Scientist: The target is a HicB-like antitoxin domain-containing protein from Cyanophyceae.

Target sequence: MKTFTAIIERDSQTNLYVGYVPGFPGAHSQGETLDELQQNLREVIEMLLEDTEPIFETEFIGTQQIILHSA

Starting antibody Fv, numbered sequentially along its heavy (H:) and light (L:) chains: VH: EVKLEESGGGLVQPGGSMKLSCAASGFTVSNAKMDWVRQSPEKGLEWVAEIKTKKGEIATNYAESVKGRFTISRDDSRSVVYLQMNNLKPEDTGIYYCTGSTFTYWGQGTTLTVSS VL: DIVLTQSPASLAVSLGQRATISCRASESVKRSKFTRLNWFQQKAGQPPKFLIYAASKRQSGVPARFSGSGSGTDFSLIIHPVEEDDTAVYFCQQTKSYPITFGGGTKLEIK

Modelled complex:
């Protein structure tokens, strides 16, 4: 079993969900729902893995919000 | 942002040699399949060669028309893909595109003319 | 080699109408669970642009007016509604078997 971490954003102009895997060139897709995006990303990743095996130089640890306090 | 930029094209006599370069930025070249695709009015788009890394090893494949004459290679530290072309024929004339991540990214192309 | 035959070689379509471009493969382009048939757009003076993968899936950033259909050996690229910016040559490509091959192209003009 292999897992990949995707960054998911919503394009404000198209209202589509877009996603990509950092460090894995070409591993990006879009969808009208998060479920559709996940399925599309899975398919793209499966096809890309036929050609390459990416080596990731960094390990994903998580996300943190950095809060700046205004005067 | 991903950018591919080809260079090294020009005019060469039949039987001559030329080396094309493709400078890549914005992605890890060794994690991607890189290809050369050429285009001419007579033959349209024609796949030439690919280079990729599978199971830690470099793998290459070539169109039959260039096998034995062309060699694709890459320098991962410089993020450059090369196409060494030997024993060039007039049929090799065209615009040569560097393309990356299984045809997702394309450069602007460099023109090779093989003529007497 | 898998030969891809596109038709028509050229077509002219009125703004806002439907354009349909056909691609027929000399043998099936399905490998495993994926149909290895792609579509590219090439505008004059530019490199090809990846539009459709797996016969029917749009690449990121490709407008919904582009759609792909088909299975086995018969495929279509459909552009509806056609916009002026769609003037280009369109190519199908198969990646099922080496050598990777392209169709001969279909020129779309907006009349």
């Amino acid at each position: 079993m292999k897992t990949f971490t995707a960054i998911i954003e919503r394009d404000s102009q198209t209202n589509l969900y877009v996603g990509y895997v950092p460090g894995f060139p070409g591993a990006h897709s879009q969808g009208e729902t998060l479920d559709e995006l996940q399925q599309n990303l899975r398919e793209v990743i499966e096809m890309l893995l036929e050609d390459t095996e990416p080596i990731f130089e960094t390990e994903f640890i998580g996300t943190q919000q950095i809060i700046l306090h205004s005067a | 942002e991903v950018k591919l930029e080809e260079s090294g094209g020009g005019l060469v006599q039949p039987g001559g040699s030329m080396k094309l370069s493709c400078a890549a930025s914005g992605f890890t070249v060794s994690n991607a399949k890189m290809d050369w695709v050429r285009q001419s009015p007579e033959k349209g788009l024609e796949w030439v060669a690919e280079i990729k890394t599978k199971k830690g090893e470099i793998a290459t494949n070539y169109a039959e028309s260039v096998k034995g004459r062309f060699t694709i290679s890459r320098d991962d530290s410089r993020s450059v893909v090369y196409l060494q072309m030997n024993n060039l024929k007039p049929e090799d004339t065209g615009i040569y595109y560097c393309t990356g991540s299984t045809f997702t990214y394309w450069g602007q192309g460099t023109t090779l003319t093989v003529s007497s | 080699d898998i030969v891809l035959t596109q038709s028509p070689a050229s077509l002219a379509v009125s703004l806002g109408q439907r354009a349909t471009i056909s691609c027929r493969a000399s043998e099936s382009v399905k490998r495993s669970k994926f149909t290895r048939l792609n579509w590219f757009q090439q505008k004059a003076g530019q490199p090809p642009k990846f539009l459709i993968y797996a016969a029917s899936k749009r690449q990121s950033g490709v407008p919904a007016r582009f759609s792909g259909s088909g299975s086995g050996t018969d495929f279509s690229l459909i552009i509806h509604p056609v916009e002026e910016d769609d003037t280009a040559v369109y190519f199908c490509q198969q990646t099922k078997s080496y050598p990777i091959t392209f169709g001969g192209g279909t020129k779309l003009e907006i009349k």

All structures and binding outcomes here are computed predictions, not measurements.

The first trial is L:Ser60Thr in CDR-L2, where the serine hydrogen-bonds to the target's His28. Does it bring about stronger predicted binding than the starting design?

Colleague: Yes, stronger binding is predicted. Threonine keeps that bond, adds one to the backbone of the target's Ser29 and packs against its Val18. The extra methyl probably fills space beside these strands without sacrificing the hydroxyl. This becomes the working design.

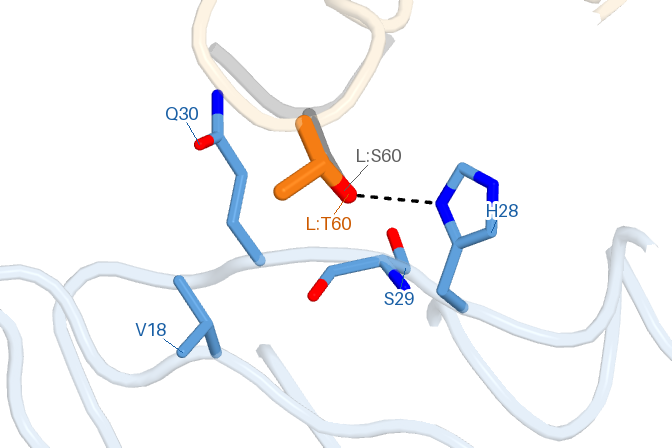
L:Ser60Thr beside the target's Val18, His28, Ser29 and Gln30, with the old side chain gray, the new one orange and target residues blue. Only one of the repeated predictions is pictured each time, with dashes for its possible hydrogen bonds; some don't hold up in repeat predictions, and the text doesn't count them.

Scientist: H:Phe27 in CDR-H1 rests against the target's Pro25. Can the H:Phe27Arg variant out-bind the working design in the model?

Colleague: No, it is predicted to fall far short. Arginine lies against the target's Tyr20 instead, and H:Asn31 loses its contacts with the target's Gly23, Pro25 and Pro54. New polar contacts elsewhere apparently cannot replace an aromatic ring against proline.

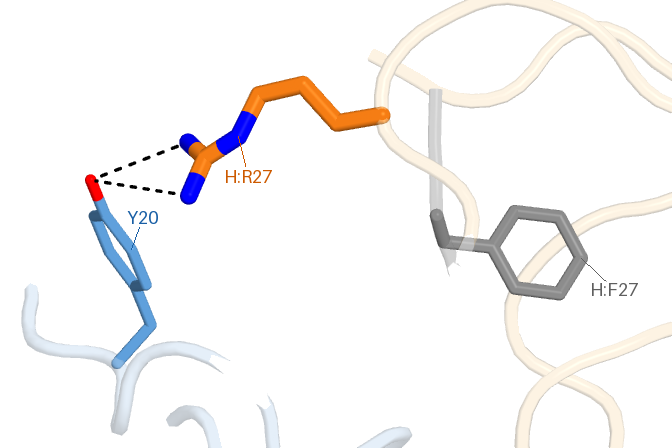
H:Phe27Arg and the target's Tyr20, with the old binder laid onto the new pose.

Scientist: H:Lys33, also in CDR-H1, packs against the target's Asp51. Is the H:Lys33Leu variant expected to bind more tightly?

Colleague: No, predicted binding is weaker. Leucine still touches Asp51, and the light chain gains contacts, though L:Thr60 loses its bond to the target's Ser29. Lysine's positive charge may suit this acidic helix end even without a direct salt bridge.

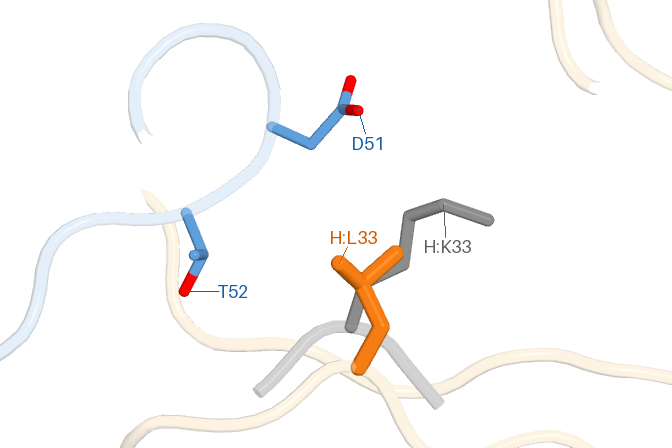
H:Lys33Leu with the target's Asp51 and Thr52.

Scientist: Does H:Lys33Ala, shortening the same side chain to a methyl, strengthen predicted binding?

Colleague: No, it weakens greatly in the model. Alanine leaves the target's Asp51 and only grazes Thr52. Among other shifts, L:Arg31 trades its salt bridge with the target's Glu50 for one with Asp51. Losing reach as well as charge probably explains the larger drop.

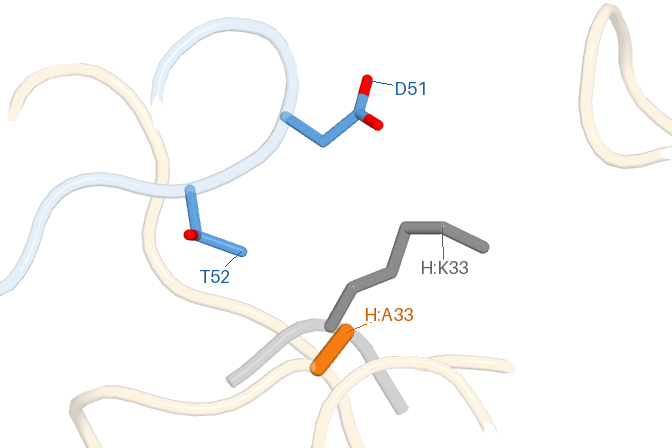
H:Lys33Ala with the target's Asp51 and Thr52.

Scientist: Can H:Lys33Trp, with a large ring in that place, out-bind the working design in the predictions?

Colleague: No, it falls well short there. Tryptophan packs on the target's Asp51 and Thr52, but H:Lys52 loses its salt bridge to Asp51, and H:Lys54 its bond to the target's Glu50 backbone. The ring seems to crowd its neighbors, suggesting that this position prefers a long, slender, positive side chain.

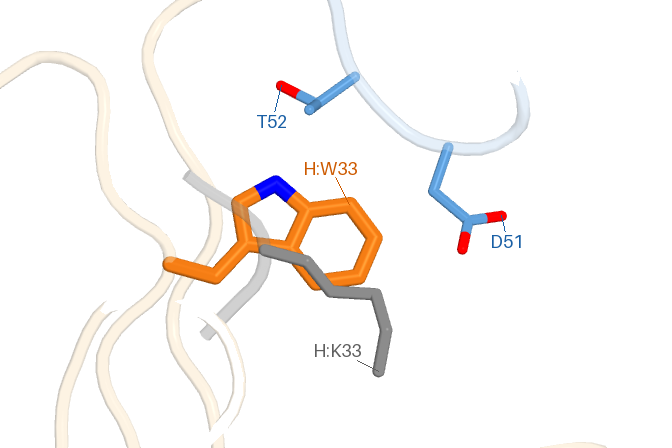
H:Lys33Trp with the target's Asp51 and Thr52.

Scientist: Next door, H:Ala32 sits against the target's Pro25. Is the H:Ala32Ile variant predicted to bind more tightly?

Colleague: No, computed binding is much weaker. Isoleucine reaches both Pro25 and the target's Thr52, but H:Asn31 and H:Ser101 stop packing on Pro25, and H:Asn31 loses its bond to the target's Gly23. The branched side chain likely disrupts a close fit around the proline.

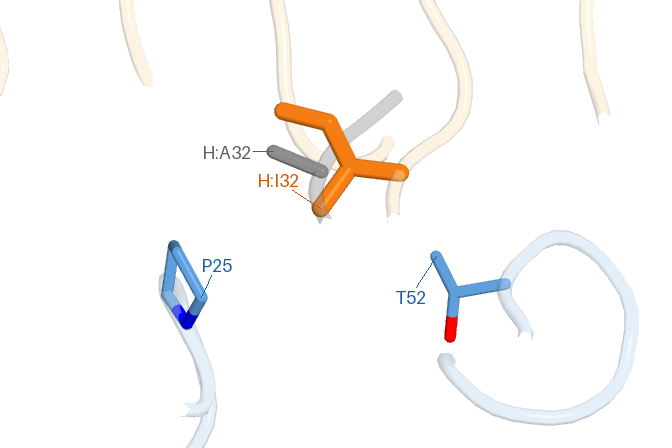
H:Ala32Ile with the target's Pro25 and Thr52.

Scientist: H:Ser101 in CDR-H3 also touches the target's Pro25. Does H:Ser101His bring about stronger predicted binding?

Colleague: No, a large loss is predicted. Histidine still meets Pro25, but hydrogen bonds from H:Asn31 to the target's Gly23 and from L:Gln59 to its Gln30 disappear. There may be too little room for a ring, so that both chains shift.

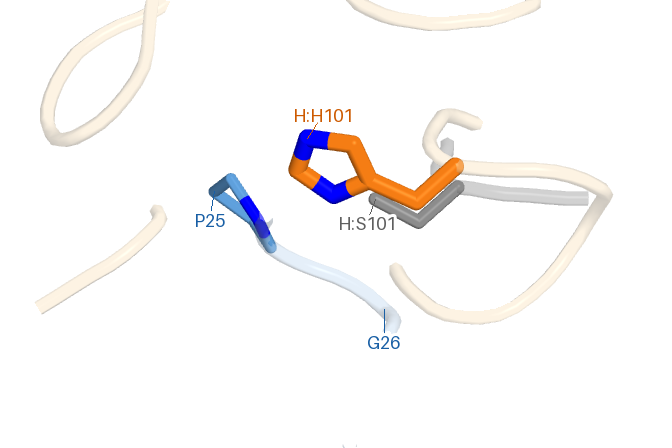
H:Ser101His with the target's Pro25 and Gly26.

Scientist: H:Thr53 in CDR-H2 makes a backbone-to-backbone hydrogen bond with the target's Glu53. Can the H:Thr53Val variant out-bind the working design in the model?

Colleague: No, it is predicted to fall short. The bond is gone, valine only skims the target's Asp51, Thr52 and Glu53, and H:Lys33 no longer packs on Asp51. Since valine has the same backbone groups, the effect is probably indirect, through a shift in the loop.

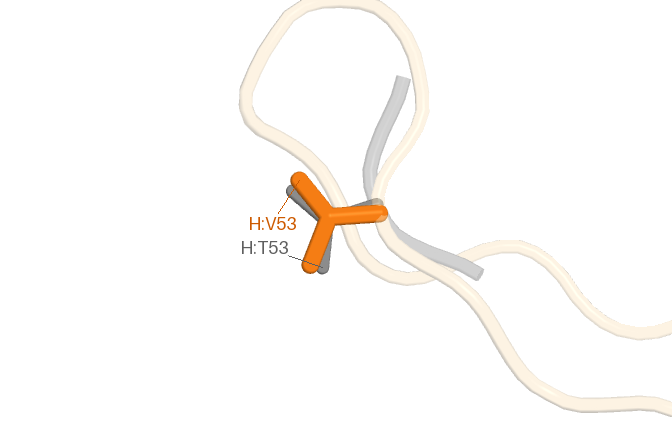
H:Thr53Val, with no target residue close enough to be drawn.

Scientist: L:Lys33 in CDR-L1 forms a salt bridge with the target's Glu46. Is the L:Lys33Val variant expected to bind more tightly?

Colleague: No, expected binding is far weaker. The model cannot place this variant on the target with confidence, so its contacts are unknown. Valine cannot pair with glutamate, and losing that charge beside an acidic helix is a plausible cause.

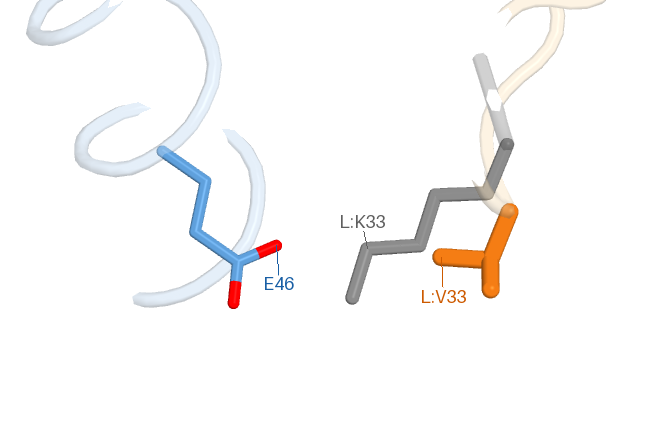
L:Lys33Val with the target's Glu46.

Scientist: H:Asn31 in CDR-H1 hydrogen-bonds to the backbone of the target's Gly23 and Ile55, and packs on its Pro25 and Pro54. Does H:Asn31Ser strengthen predicted binding?

Colleague: No, predicted binding weakens. Serine keeps both prolines and the Ile55 bond and adds a backbone bond to the target's Thr52, but lets go of Gly23. L:Lys33 also ends up near the target's like-charged Arg42. Asparagine's longer amide seems better at bridging the two target loops.

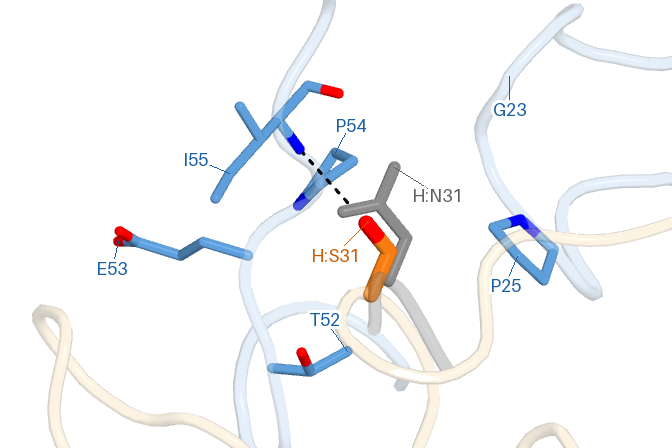
H:Asn31Ser with the target's Gly23, Pro25, Thr52, Glu53, Pro54 and Ile55.

Scientist: L:Lys57 in CDR-L2 has a hydrogen bond to the target's Asn40 and a salt bridge to its Glu43. Can the L:Lys57Pro variant out-bind the working design in the predictions?

Colleague: No, it is predicted to fall far behind. Proline makes no lasting contact with the target, although L:Ala54 now touches the target's Met47. The likely cost is the loss of both polar links to the helix, perhaps compounded by proline constraining the loop.

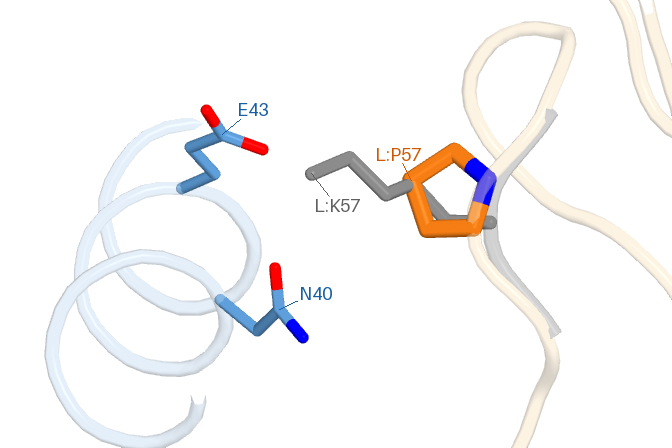
L:Lys57Pro with the target's Asn40 and Glu43.

Scientist: H:Tyr105 in CDR-H3 only brushes the target's Gly26 and His28. Is the H:Tyr105Leu variant modelled to bind more tightly?

Colleague: No, modelled binding is essentially unchanged. Leucine has no persistent contact with the target, which suggests that the ring contributes little at this edge. The working design keeps tyrosine.

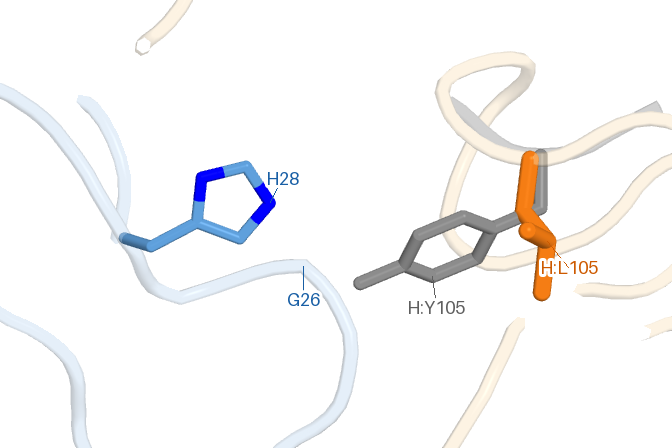
H:Tyr105Leu with the target's Gly26 and His28.

Scientist: Back at H:Ser101, against the target's Pro25, does H:Ser101Ala bring about stronger predicted binding?

Colleague: Yes, stronger binding results in the model. Alanine packs on Pro25 as serine does, so the contacts alone don't explain the gain. A small nonpolar group may suit the proline better than a hydroxyl, while avoiding histidine's bulk. The substitution joins L:Ser60Thr in the working design.

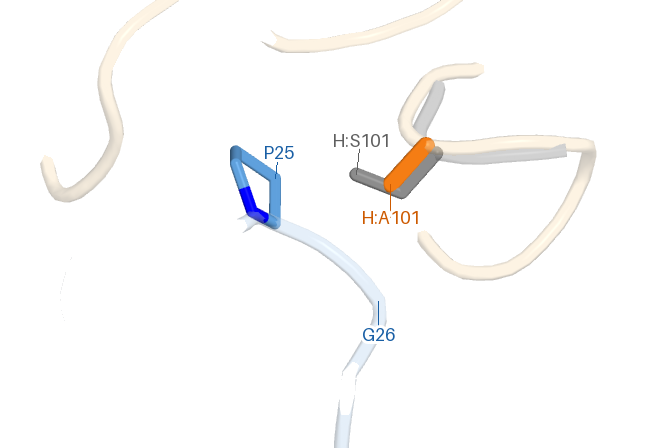
H:Ser101Ala with the target's Pro25 and Gly26.

Scientist: H:Thr104 in CDR-H3 makes only glancing contact with the target's Gly26 and His28. Can the H:Thr104Asp variant out-bind the updated working design in the model?

Colleague: Yes, it is predicted to. Aspartate packs against His28 and hydrogen-bonds to it. A carboxylate is a good acceptor for a histidine NH, which probably turns a marginal contact into a useful one. This substitution is carried forward too.

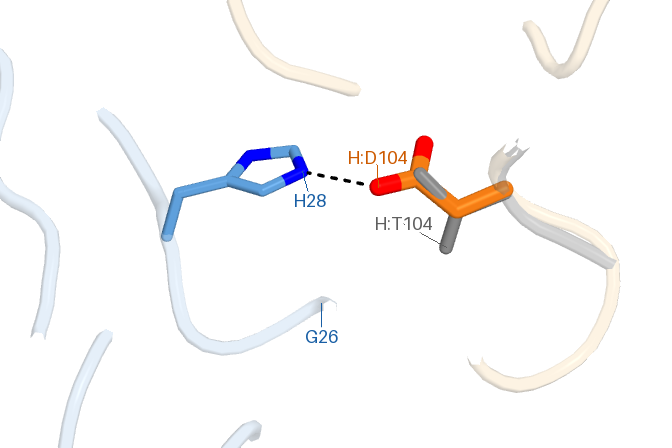
H:Thr104Asp with the target's Gly26 and His28.

Scientist: H:Lys52 in CDR-H2 packs on the target's Asp51 and forms a salt bridge with it. Is the H:Lys52Tyr variant expected to bind more tightly?

Colleague: No, predicted binding is weaker. Tyrosine lies against the target's Asp51 and Thr52, and H:Lys33 takes over the salt bridge. That apparently does not make up for having one less positive charge beside the aspartate.

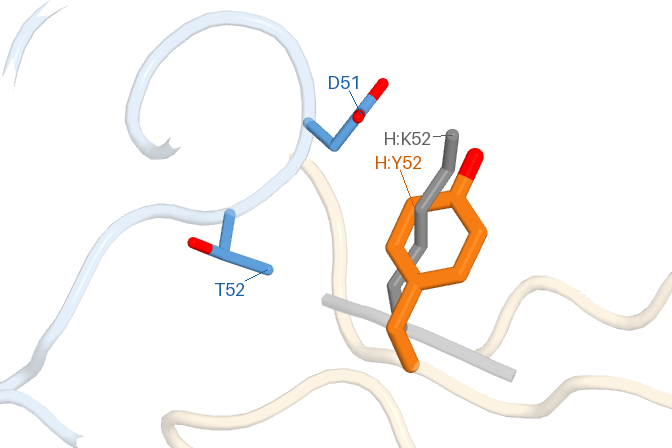
H:Lys52Tyr with the target's Asp51 and Thr52.

Scientist: At H:Thr53, with its backbone bond to the target's Glu53, does H:Thr53Ile strengthen predicted binding?

Colleague: No, the prediction roughly matches the working design, which keeps threonine. Like valine, isoleucine loses the bond and only skims the target's Asp51, Thr52 and Glu53. H:Lys33 stays on Asp51 this time, while H:Asn31 slips off the target's Pro25. The bond therefore seems dispensable, and the contacts don't clearly explain why isoleucine fares better than valine.

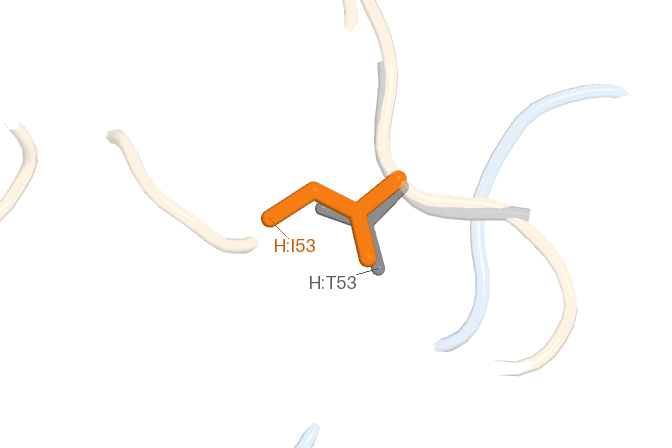
H:Thr53Ile, with no target residue near enough to be drawn.

Scientist: Which design comes out best overall?

Colleague: The one carrying L:Ser60Thr, H:Ser101Ala and H:Thr104Asp. It has a confidently modelled interface and is predicted to bind far better than the starting design.

Its sequence: VH: EVKLEESGGGLVQPGGSMKLSCAASGFTVSNAKMDWVRQSPEKGLEWVAEIKTKKGEIATNYAESVKGRFTISRDDSRSVVYLQMNNLKPEDTGIYYCTGATFDYWGQGTTLTVSS VL: DIVLTQSPASLAVSLGQRATISCRASESVKRSKFTRLNWFQQKAGQPPKFLIYAASKRQTGVPARFSGSGSGTDFSLIIHPVEEDDTAVYFCQQTKSYPITFGGGTKLEIK

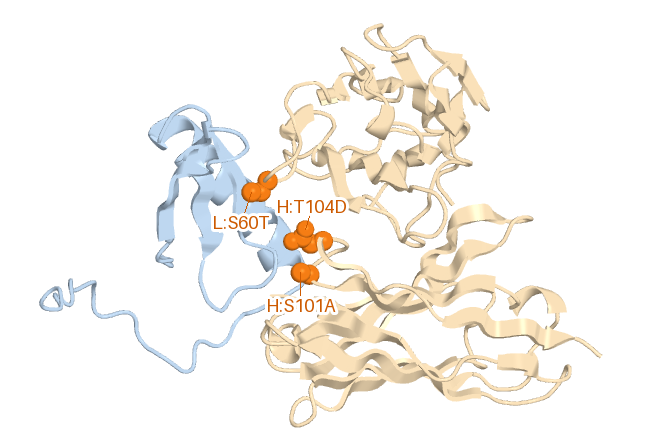
The whole final complex, with the target pale blue, the binder pale orange and the side chains that differ from the start as orange spheres.

Scientist: So what does this target want from a binder?

Colleague: Around the target's Pro25, the predictions favor a close, mostly nonpolar fit: an aromatic ring at H:Phe27, small side chains at H:Ala32 and H:Ala101, and the amide of H:Asn31 bonding to the neighboring backbone.

Along the target's acidic helix, they favor long, positive side chains, with H:Lys33 and H:Lys52 at Asp51, L:Lys33 at Glu46 and L:Lys57 at Asn40. L:Arg31 and L:Arg36 pair with the target's Glu50, and L:Phe34 and L:Tyr53 cover its Met47, though these positions are not varied here.

At the target's His28, they favor compact hydrogen-bonding partners: H:Asp104, and L:Thr60, which also packs on the target's Val18. H:Tyr105 tolerates leucine and H:Thr53 tolerates isoleucine, without predicted gain.

They disfavor replacing those lysines with neutral residues, putting arginine at H:Phe27, shortening H:Asn31, and adding bulk at H:Ala32 or H:Ala101, where a larger side chain can touch the target and still cost its neighbors their contacts.